The target was a bacterial GSU2403 family nucleotidyltransferase fold protein.

Target sequence: MILLVDPWVITAGPQNGIPLEPPVDLQVANPLCFMVQKLLIKKDRKSAKHAQDLLYIYDTISLFGHLLPLFKDCWNTSVHPALGDMGDTVAREWDASFAHVTDAIRQAALIPADRKLSPEELQATCRYAFDRIVR

Starting nanobody, numbered sequentially along the chain: EVQLVESGGGLVQPGGSLRLSCVGSGRGFGRYHVGWYRQAPGQEPEFLARISPVGLETYADSVKGRFTISRDLAKSTVYLQMDYLKPEDTAVYYCNAYSNLFNDEAWGQGTQVTVSS

Computed backbone of the complex, before any changes:
């Protein structure tokens, strides 16, 4: 359900390396909703899958870090309203997940064997994004 | 491969100010952690400041309050504003960019800063 809120539209075709004629517009989950969904499913995750989800959140923030104001607008106008009573629960989960360096964050930082990613960078980056998007 | 060009170094009197610039190559520069280091002859390199892809700023204690890092994403440029300069700030200043997302790192050529009367 949350992945369908305010979807992004991309054009799939030769310019993206996809052999489609004519190009097709596709709806994909917006990055904010992707991150929110990972926070919502935490309790249903085994430890390794949860660590992977935290890395996904970090990578999403890193890839789209220049769009934090857009995500703030999206949170306020679309995502938080769509969550209803669960909006505050998601905000608390985001805050708790990145309040400090946890064992889950340490596990997440170890997943990319060929990248230099510290648990401190992961935590600080995701915490900063929470403060800019939700608060 | 990202490429970096520093500028803005020079000679300045104690108490003065300089602004260093680091211009990055091409697309994706805003997805790099971009920071400044300095090295005086015979010394180990010293981290000064870094700005992350999300805009999070980190400073070394030695320069907190005197140096300010900032960026202009439209110009693919990161700046280091240096105020209240002291003779001990004399060094070659290097820009560094890295991305753990792209597993890529680059250094600039360095720009000399000399603080002397």
């Amino acid at each position: 359900m949350i992945l369908l809120v305010d979807p992004w539209v991309i054009t799939a075709g030769p310019q993206n390396g996809i052999p489609l004629e004519p190009p097709v517009d596709l709806q994909v989950a917006n990055p904010l909703c992707f991150m929110v969904q990972k926070l919502l499913i935490k309790k249903d995750r085994k430890s390794a899958k949860h660590a992977q989800d935290l890395l996904y959140i970090y990578d999403t923030i890193s890839l789209f870090g220049h769009l934090l104001p857009l995500f703030k607008d999206c949170w306020n106008t679309s995502v938080h309203p769509a969550l209803g009573d669960m909006g505050d629960t998601v905000a608390r989960e985001w805050d708790a997940s990145f309040a400090h360096v946890t064992d889950a964050i340490r596990q997440a930082a170890l997943i990319p064997a060929d990248r230099k990613l510290s648990p401190e960078e992961l935590q600080a980056t995701c915490r900063y994004a929470f403060d800019r998007i939700v608060r | 491969e990202v490429q970096l060009v520093e500028s803005g170094g020079g000679l300045v009197q104690p108490g003065g100010s300089l602004r260093l610039s680091c211009v990055g190559s091409g697309r994706g520069f805003g997805r790099y952690h971009v920071g400044w280091y300095r090295q005086a002859p015979g010394q180990e390199p010293e981290f000064l400041a870094r700005i992350s892809p999300v805009g999070l700023e980190t400073y070394a204690d030695s320069v907190k309050g005197r140096f300010t890092i900032s960026r202009d994403l439209a110009k693919s440029t990161v700046y280091l504003q240096m105020d209240y300069l002291k003779p001990e700030d004399t060094a070659v200043y290097y820009c560094n960019a890295y991305s753990n997302l792209f597993n890529d790192e680059a250094w600039g050529q360095g720009t000399q800063v000399t603080v002397s009367s």

All structures and binding effects described here were predicted by computation, and none should be taken as an experimental result.

The first candidate carried L56W in the nanobody's CDR2, where Leu56 rested against Ala124 and Tyr128 on a target helix. The mutation was predicted to impair binding severely. The complex could no longer be modelled reliably, perhaps because the broad, rigid indole ring did not fit the space leucine had occupied. The starting design remained the template for further mutations.

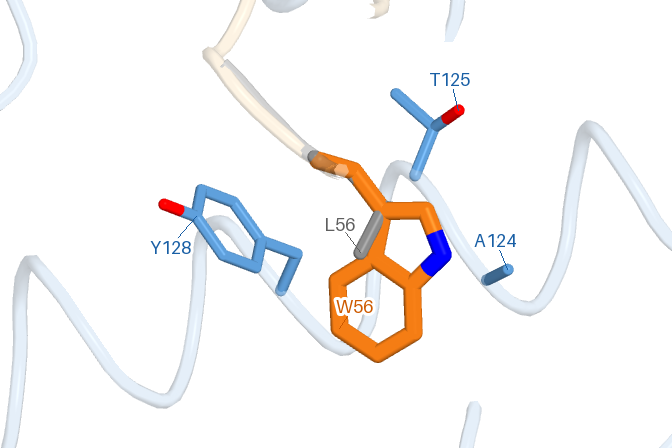
L56W laid onto the earlier pose near target Ala124, Thr125 and Tyr128, with the old side chain gray, the new one orange and target residues blue. Here and below, any dashes link polar atoms that lie close in one sampled model; the discussion ignores those that don't recur across predictions.

N100M changed a CDR3 asparagine that hydrogen-bonded to the target's Tyr58 and Glu121, lay against Tyr58, and bonded through its backbone to Arg115. The calculation strongly disfavored this candidate and gave it no dependable pose. Methionine is longer than asparagine and cannot replace the amide's hydrogen bonds, so it probably suited this polar site poorly.

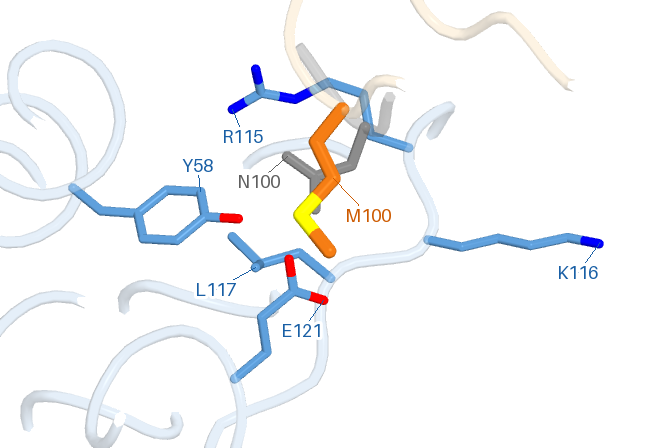
N100M laid onto the earlier pose, among target Tyr58, Arg115, Lys116, Leu117 and Glu121.

P53D and V54L were introduced together in CDR2. Pro53 only grazed the target's Ser62, Gly65 and His66, whereas Val54 nestled among Ile61, Gly65, Leu68, Thr125 and Tyr128. Predicted binding fell sharply, and the position of the nanobody became uncertain. Aspartate may have brought a poorly solvated charge to the interface, or leucine may have overfilled the valine's site, but the two effects could not be separated.

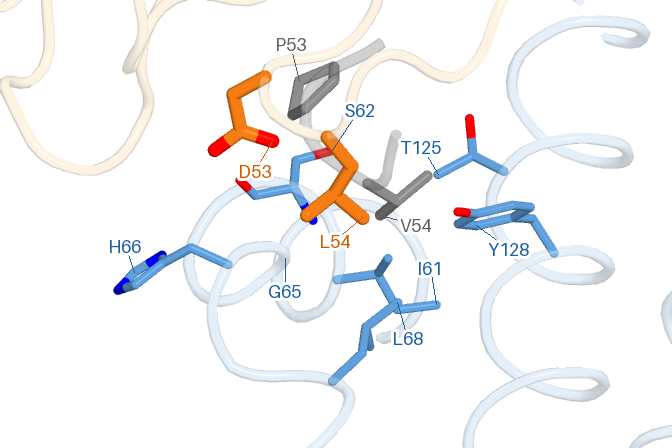
P53D and V54L with target Ile61, Ser62, Gly65, His66, Leu68, Thr125 and Tyr128.

L56M returned to the nanobody leucine that lay against target Ala124 and Tyr128. This mutation was predicted to improve binding, and the candidate became the template. Met56 touched the same residues, so no new partner accounted for the gain. Its unbranched, flexible side chain may simply have followed the helix surface more closely.

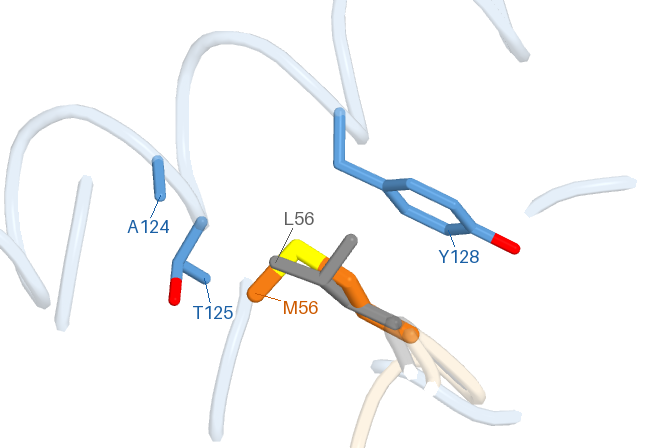
L56M beside target Ala124, Thr125 and Tyr128.

Next came N100S. In the new template, the nanobody's Asn100 hydrogen-bonded to target Tyr58, leaned on Tyr58, Lys116 and Leu117, and kept its backbone bond to Arg115. The calculation had no clear preference, and asparagine was retained. Ser100 gave up Tyr58 but preserved the backbone bond and the Leu117 contact, while adding hydrogen bonds to Arg115 and the backbone of Lys116. Unlike methionine, a small polar residue apparently could trade one set of partners for another.

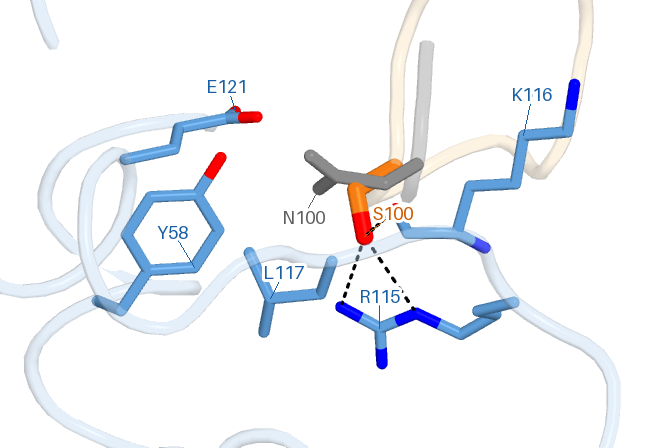
N100S with target Tyr58, Arg115, Lys116, Leu117 and Glu121.

G55M added a side chain to CDR2 at a glycine that just brushed the target's Tyr128. It was disfavored by the calculation and set aside. Met55 made no more of that contact, although the neighboring Met56 gained one with target Thr125. The contacts did not explain the loss; possibly the loop needed a backbone conformation that glycine adopts most easily.

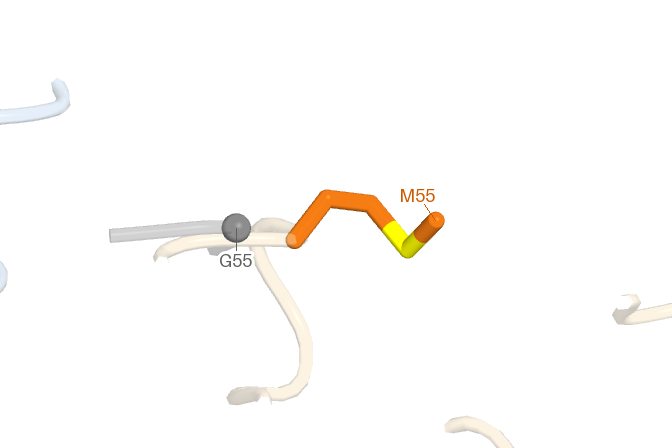
G55M, with no target residue close enough to be drawn.

Another candidate combined P53Y in CDR2 with Y98R in CDR3. Both original residues made only marginal contact, Pro53 with target Ser62, Gly65 and His66, and Tyr98 with target Lys116. The pair was predicted to impair binding greatly, leaving no trustworthy model of the complex. Tyrosine could have crowded the target surface, and arginine could have been repelled by Lys116, but this candidate alone could not assign the blame.

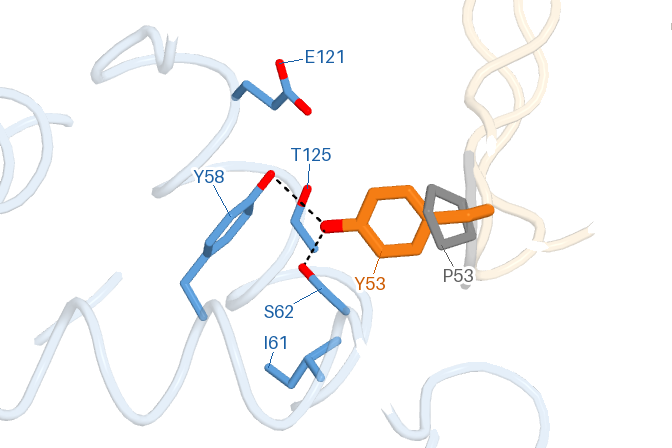
The P53Y mutation of this pair, with target Tyr58, Ile61, Ser62, Glu121 and Thr125.

R31S shortened a CDR1 arginine that lay against the target's Leu63 and hydrogen-bonded to its backbone. Predicted binding was essentially unchanged, so the template kept arginine. Ser31 maintained the hydrogen bond without the packing, and the nanobody's Pro53 settled against target Ser62. Neither the length nor the charge of arginine seemed essential here.

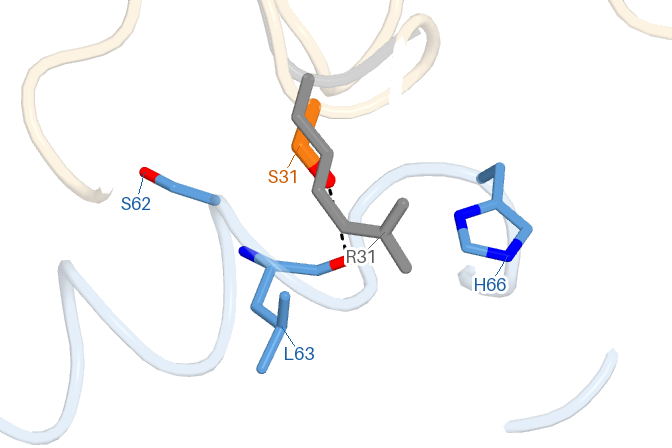
R31S near target Ser62, Leu63 and His66.

With L101D, the mutated residue was a CDR3 leucine covering Asp59, Ser62 and Leu63 on a target helix. The calculation disfavored it heavily and could not place the nanobody with confidence. Aspartate offered little nonpolar surface to Leu63 and would have put a negative charge beside Asp59, a plausible double penalty.

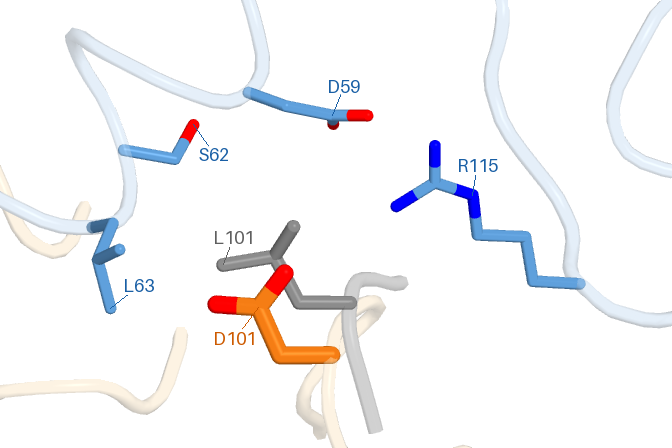
L101D with target Asp59, Ser62, Leu63 and Arg115.

G55P replaced the CDR2 glycine that skimmed target Tyr128. The mutation was predicted to impair binding, and no reliable pose emerged. Proline restricts the backbone more than any other residue, so the result fitted the idea that this loop depended on glycine's conformational freedom.

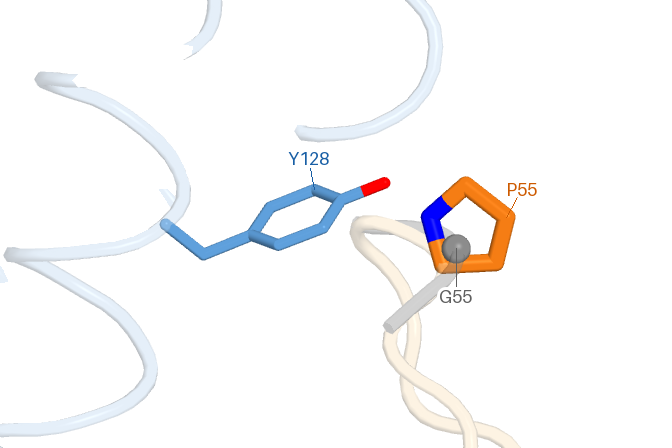
G55P beside target Tyr128.

G30L altered a glycine in CDR1 that had no consistent contact with the target. The calculation favored this candidate, which became the template. Leu30 reached His66 in a target loop, and covering part of that ring with a nonpolar side chain probably supplied the gain. The advantage held even though the nanobody's His33 stopped packing against target Glu121 and its Val54 lost touch with target Ile61.

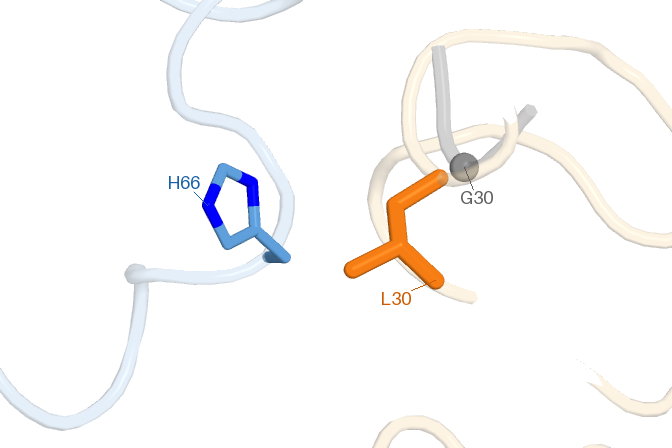
G30L beside target His66.

P53Y was then tested alone, replacing the nanobody proline that lightly met target Ser62, Gly65 and His66. A large loss of binding was predicted, again without a credible pose. Tyrosine was therefore sufficient to disrupt the modelled complex, most likely through its bulk, while the effect of the earlier Y98R remained unknown. Light contact evidently did not mean that there was room to spare.

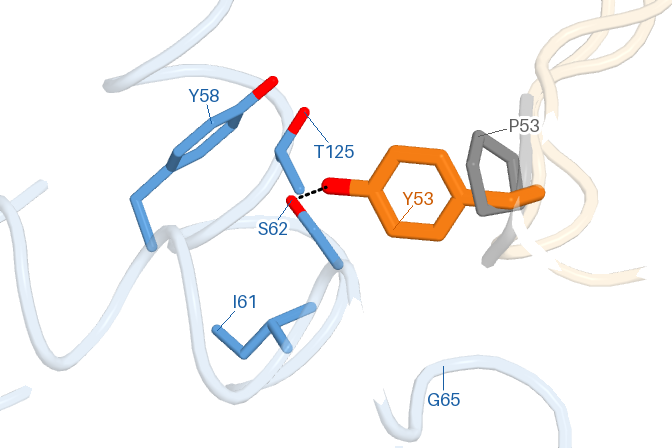
P53Y with target Tyr58, Ile61, Ser62, Gly65 and Thr125.

G55K put lysine in place of the nanobody glycine at the edge of target Tyr128. This candidate was disfavored by the calculation. Lys55 formed a backbone hydrogen bond to Tyr128 and the nanobody's Tyr98 gained one to target Glu121, but Val54 lost its contact with target Thr125. Since three very different replacements had all fared worse than glycine, a disturbed loop shape was a likelier cause than any one side chain's chemistry.

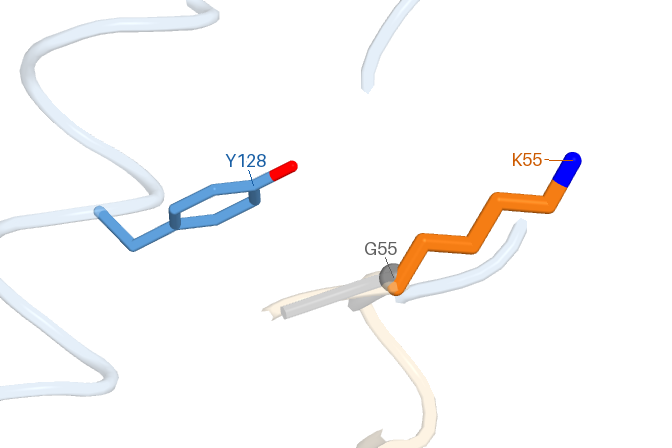
G55K beside target Tyr128.

R31S was tried again, now on the template containing Leu30, where Arg31 still lay against target Leu63 and bonded to its backbone. This time the mutation was predicted to improve binding, and it was carried forward. Ser31 kept both the hydrogen bond and the packing. Elsewhere in the nanobody, Pro53 moved against target Ser62 and Tyr98 bonded to the backbone of target Lys116, while Asn100 lost a hydrogen bond to target Glu121. The smaller residue may have let CDR1 sit closer once Leu30 was present, a reminder that a mutation's effect can depend on its neighbors.

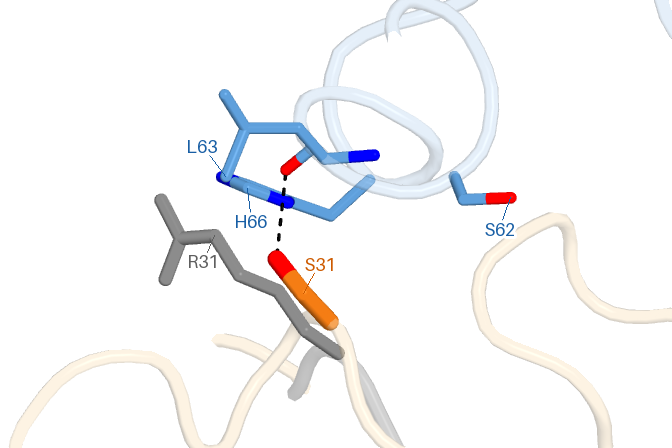
R31S on the Leu30 template, near target Ser62, Leu63 and His66.

H33S in CDR1 was paired with P53S in CDR2. His33 had hydrogen-bonded to the target's Glu121, and Pro53 had rested on its Ser62. The calculation favored the pair, and both entered the template. Ser33 made no lasting contact, and the nanobody's Tyr98 lost its bond to target Lys116. Ser53, however, hydrogen-bonded to the backbone of target Ser62 and formed a backbone-to-backbone bond with His66. Serine is small and has the backbone NH that proline lacks, which offered a plausible explanation, although neither mutation was tested alone.

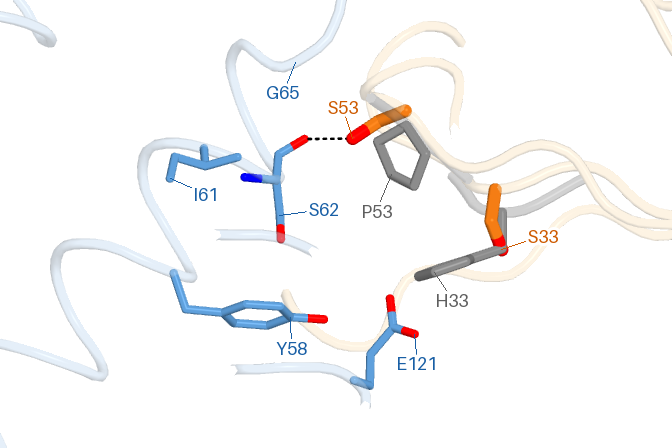
H33S and P53S with target Tyr58, Ile61, Ser62, Gly65 and Glu121.

L101Y placed an aromatic ring where the CDR3 leucine met target Asp59 and Leu63. It made no appreciable difference to predicted binding, and leucine stayed. Tyr101 covered the same residues, suggesting that this position could accept a larger uncharged side chain but gained nothing from the extra size.

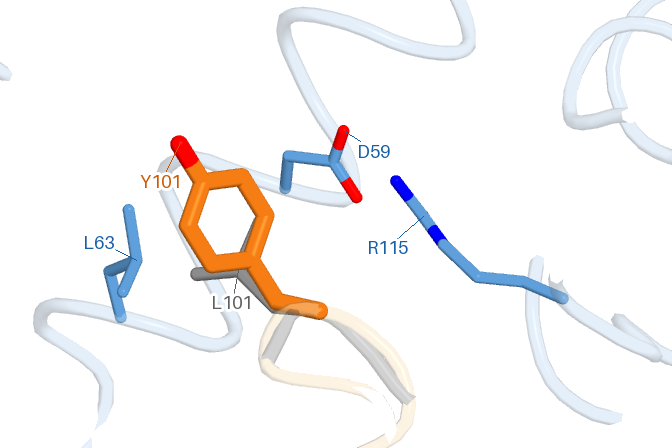
L101Y with target Asp59, Leu63 and Arg115.

M56F exchanged the CDR2 methionine that spanned target Ala124 and Tyr128. Binding was predicted to weaken, so methionine was kept. Phe56 still lay against Tyr128 but no longer reached Ala124. Together with the tryptophan result, this suggested that rigid aromatic rings matched this helix surface less well than aliphatic chains did.

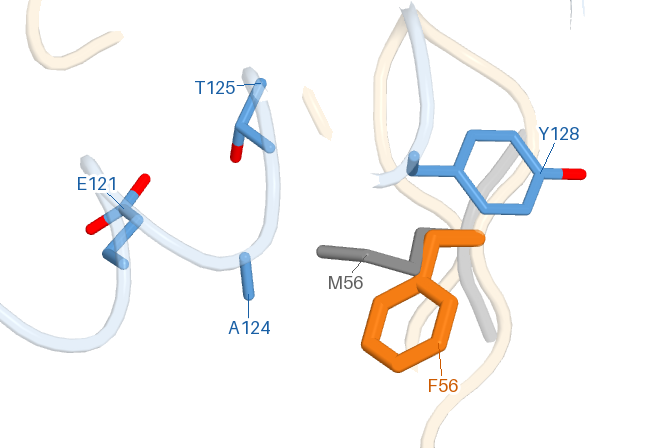
M56F with target Glu121, Ala124, Thr125 and Tyr128.

S31I and L101Q changed two nanobody residues that both touched target Leu63. Ser31 also hydrogen-bonded to its backbone, and Leu101 also lay against target Asp59. The combination was disfavored by the calculation and was not kept. Ile31 retained the packing but lost the hydrogen bond. Gln101 kept leucine's contacts and added hydrogen bonds to target Asp59 and Ser62, while the nanobody's Val54 regained target Ile61. The lost bond at position 31 or the cost of burying a polar amide could have been responsible; the pairing left this unresolved.

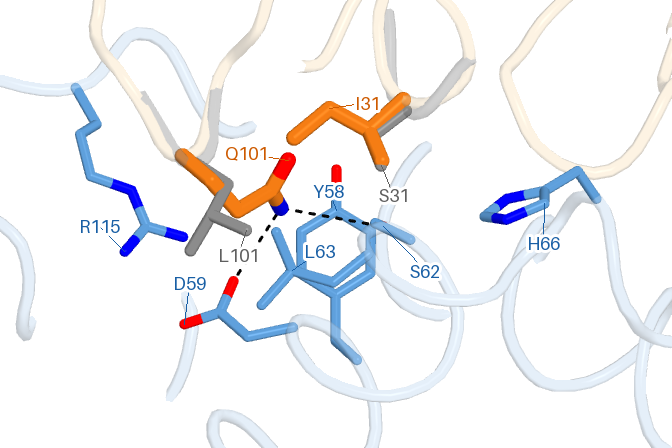
S31I and L101Q with target Tyr58, Asp59, Ser62, Leu63, His66 and Arg115.

The best design overall carried G30L, R31S, H33S, P53S and L56M. It was predicted to bind far better than the starting nanobody, and its interface was modelled with confidence.

Final sequence: EVQLVESGGGLVQPGGSLRLSCVGSGRGFLSYSVGWYRQAPGQEPEFLARISSVGMETYADSVKGRFTISRDLAKSTVYLQMDYLKPEDTAVYYCNAYSNLFNDEAWGQGTQVTVSS

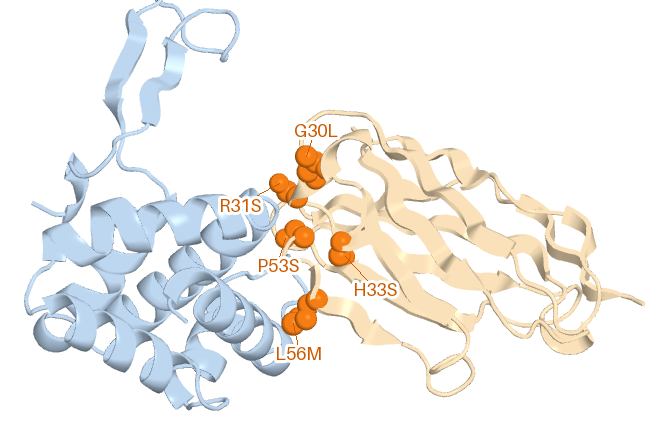
The whole final complex, with the target pale blue, the nanobody pale orange and the side chains that differ from the start as orange spheres.

Taken together, the predictions favored a binder that combined nonpolar contacts with hydrogen bonds to the target's backbone. Around target Ser62, Leu63 and His66, they favored leucine at binder position 30 and small polar residues at 31 and 53, with serine at 53 supported only alongside serine at 33. The nanobody's framework Leu73 also met His66, while its Leu101 and Phe102 covered Leu63, and tyrosine served about equally at 101. The target surface formed by Gly65, Leu68, Ala124, Thr125 and Tyr128 was best matched by the binder's Val54 and a flexible Met56, with glycine between them. Along the target loop from Asp114 to Leu117, the binder's Asn100 and Asn103 supplied hydrogen bonds, and serine was a comparable alternative at 100.

The predictions argued against aromatic rings at binder positions 53 and 56, any of the tested replacements for Gly55, methionine at the polar position 100, and a negative charge at 101 beside the target's Asp59.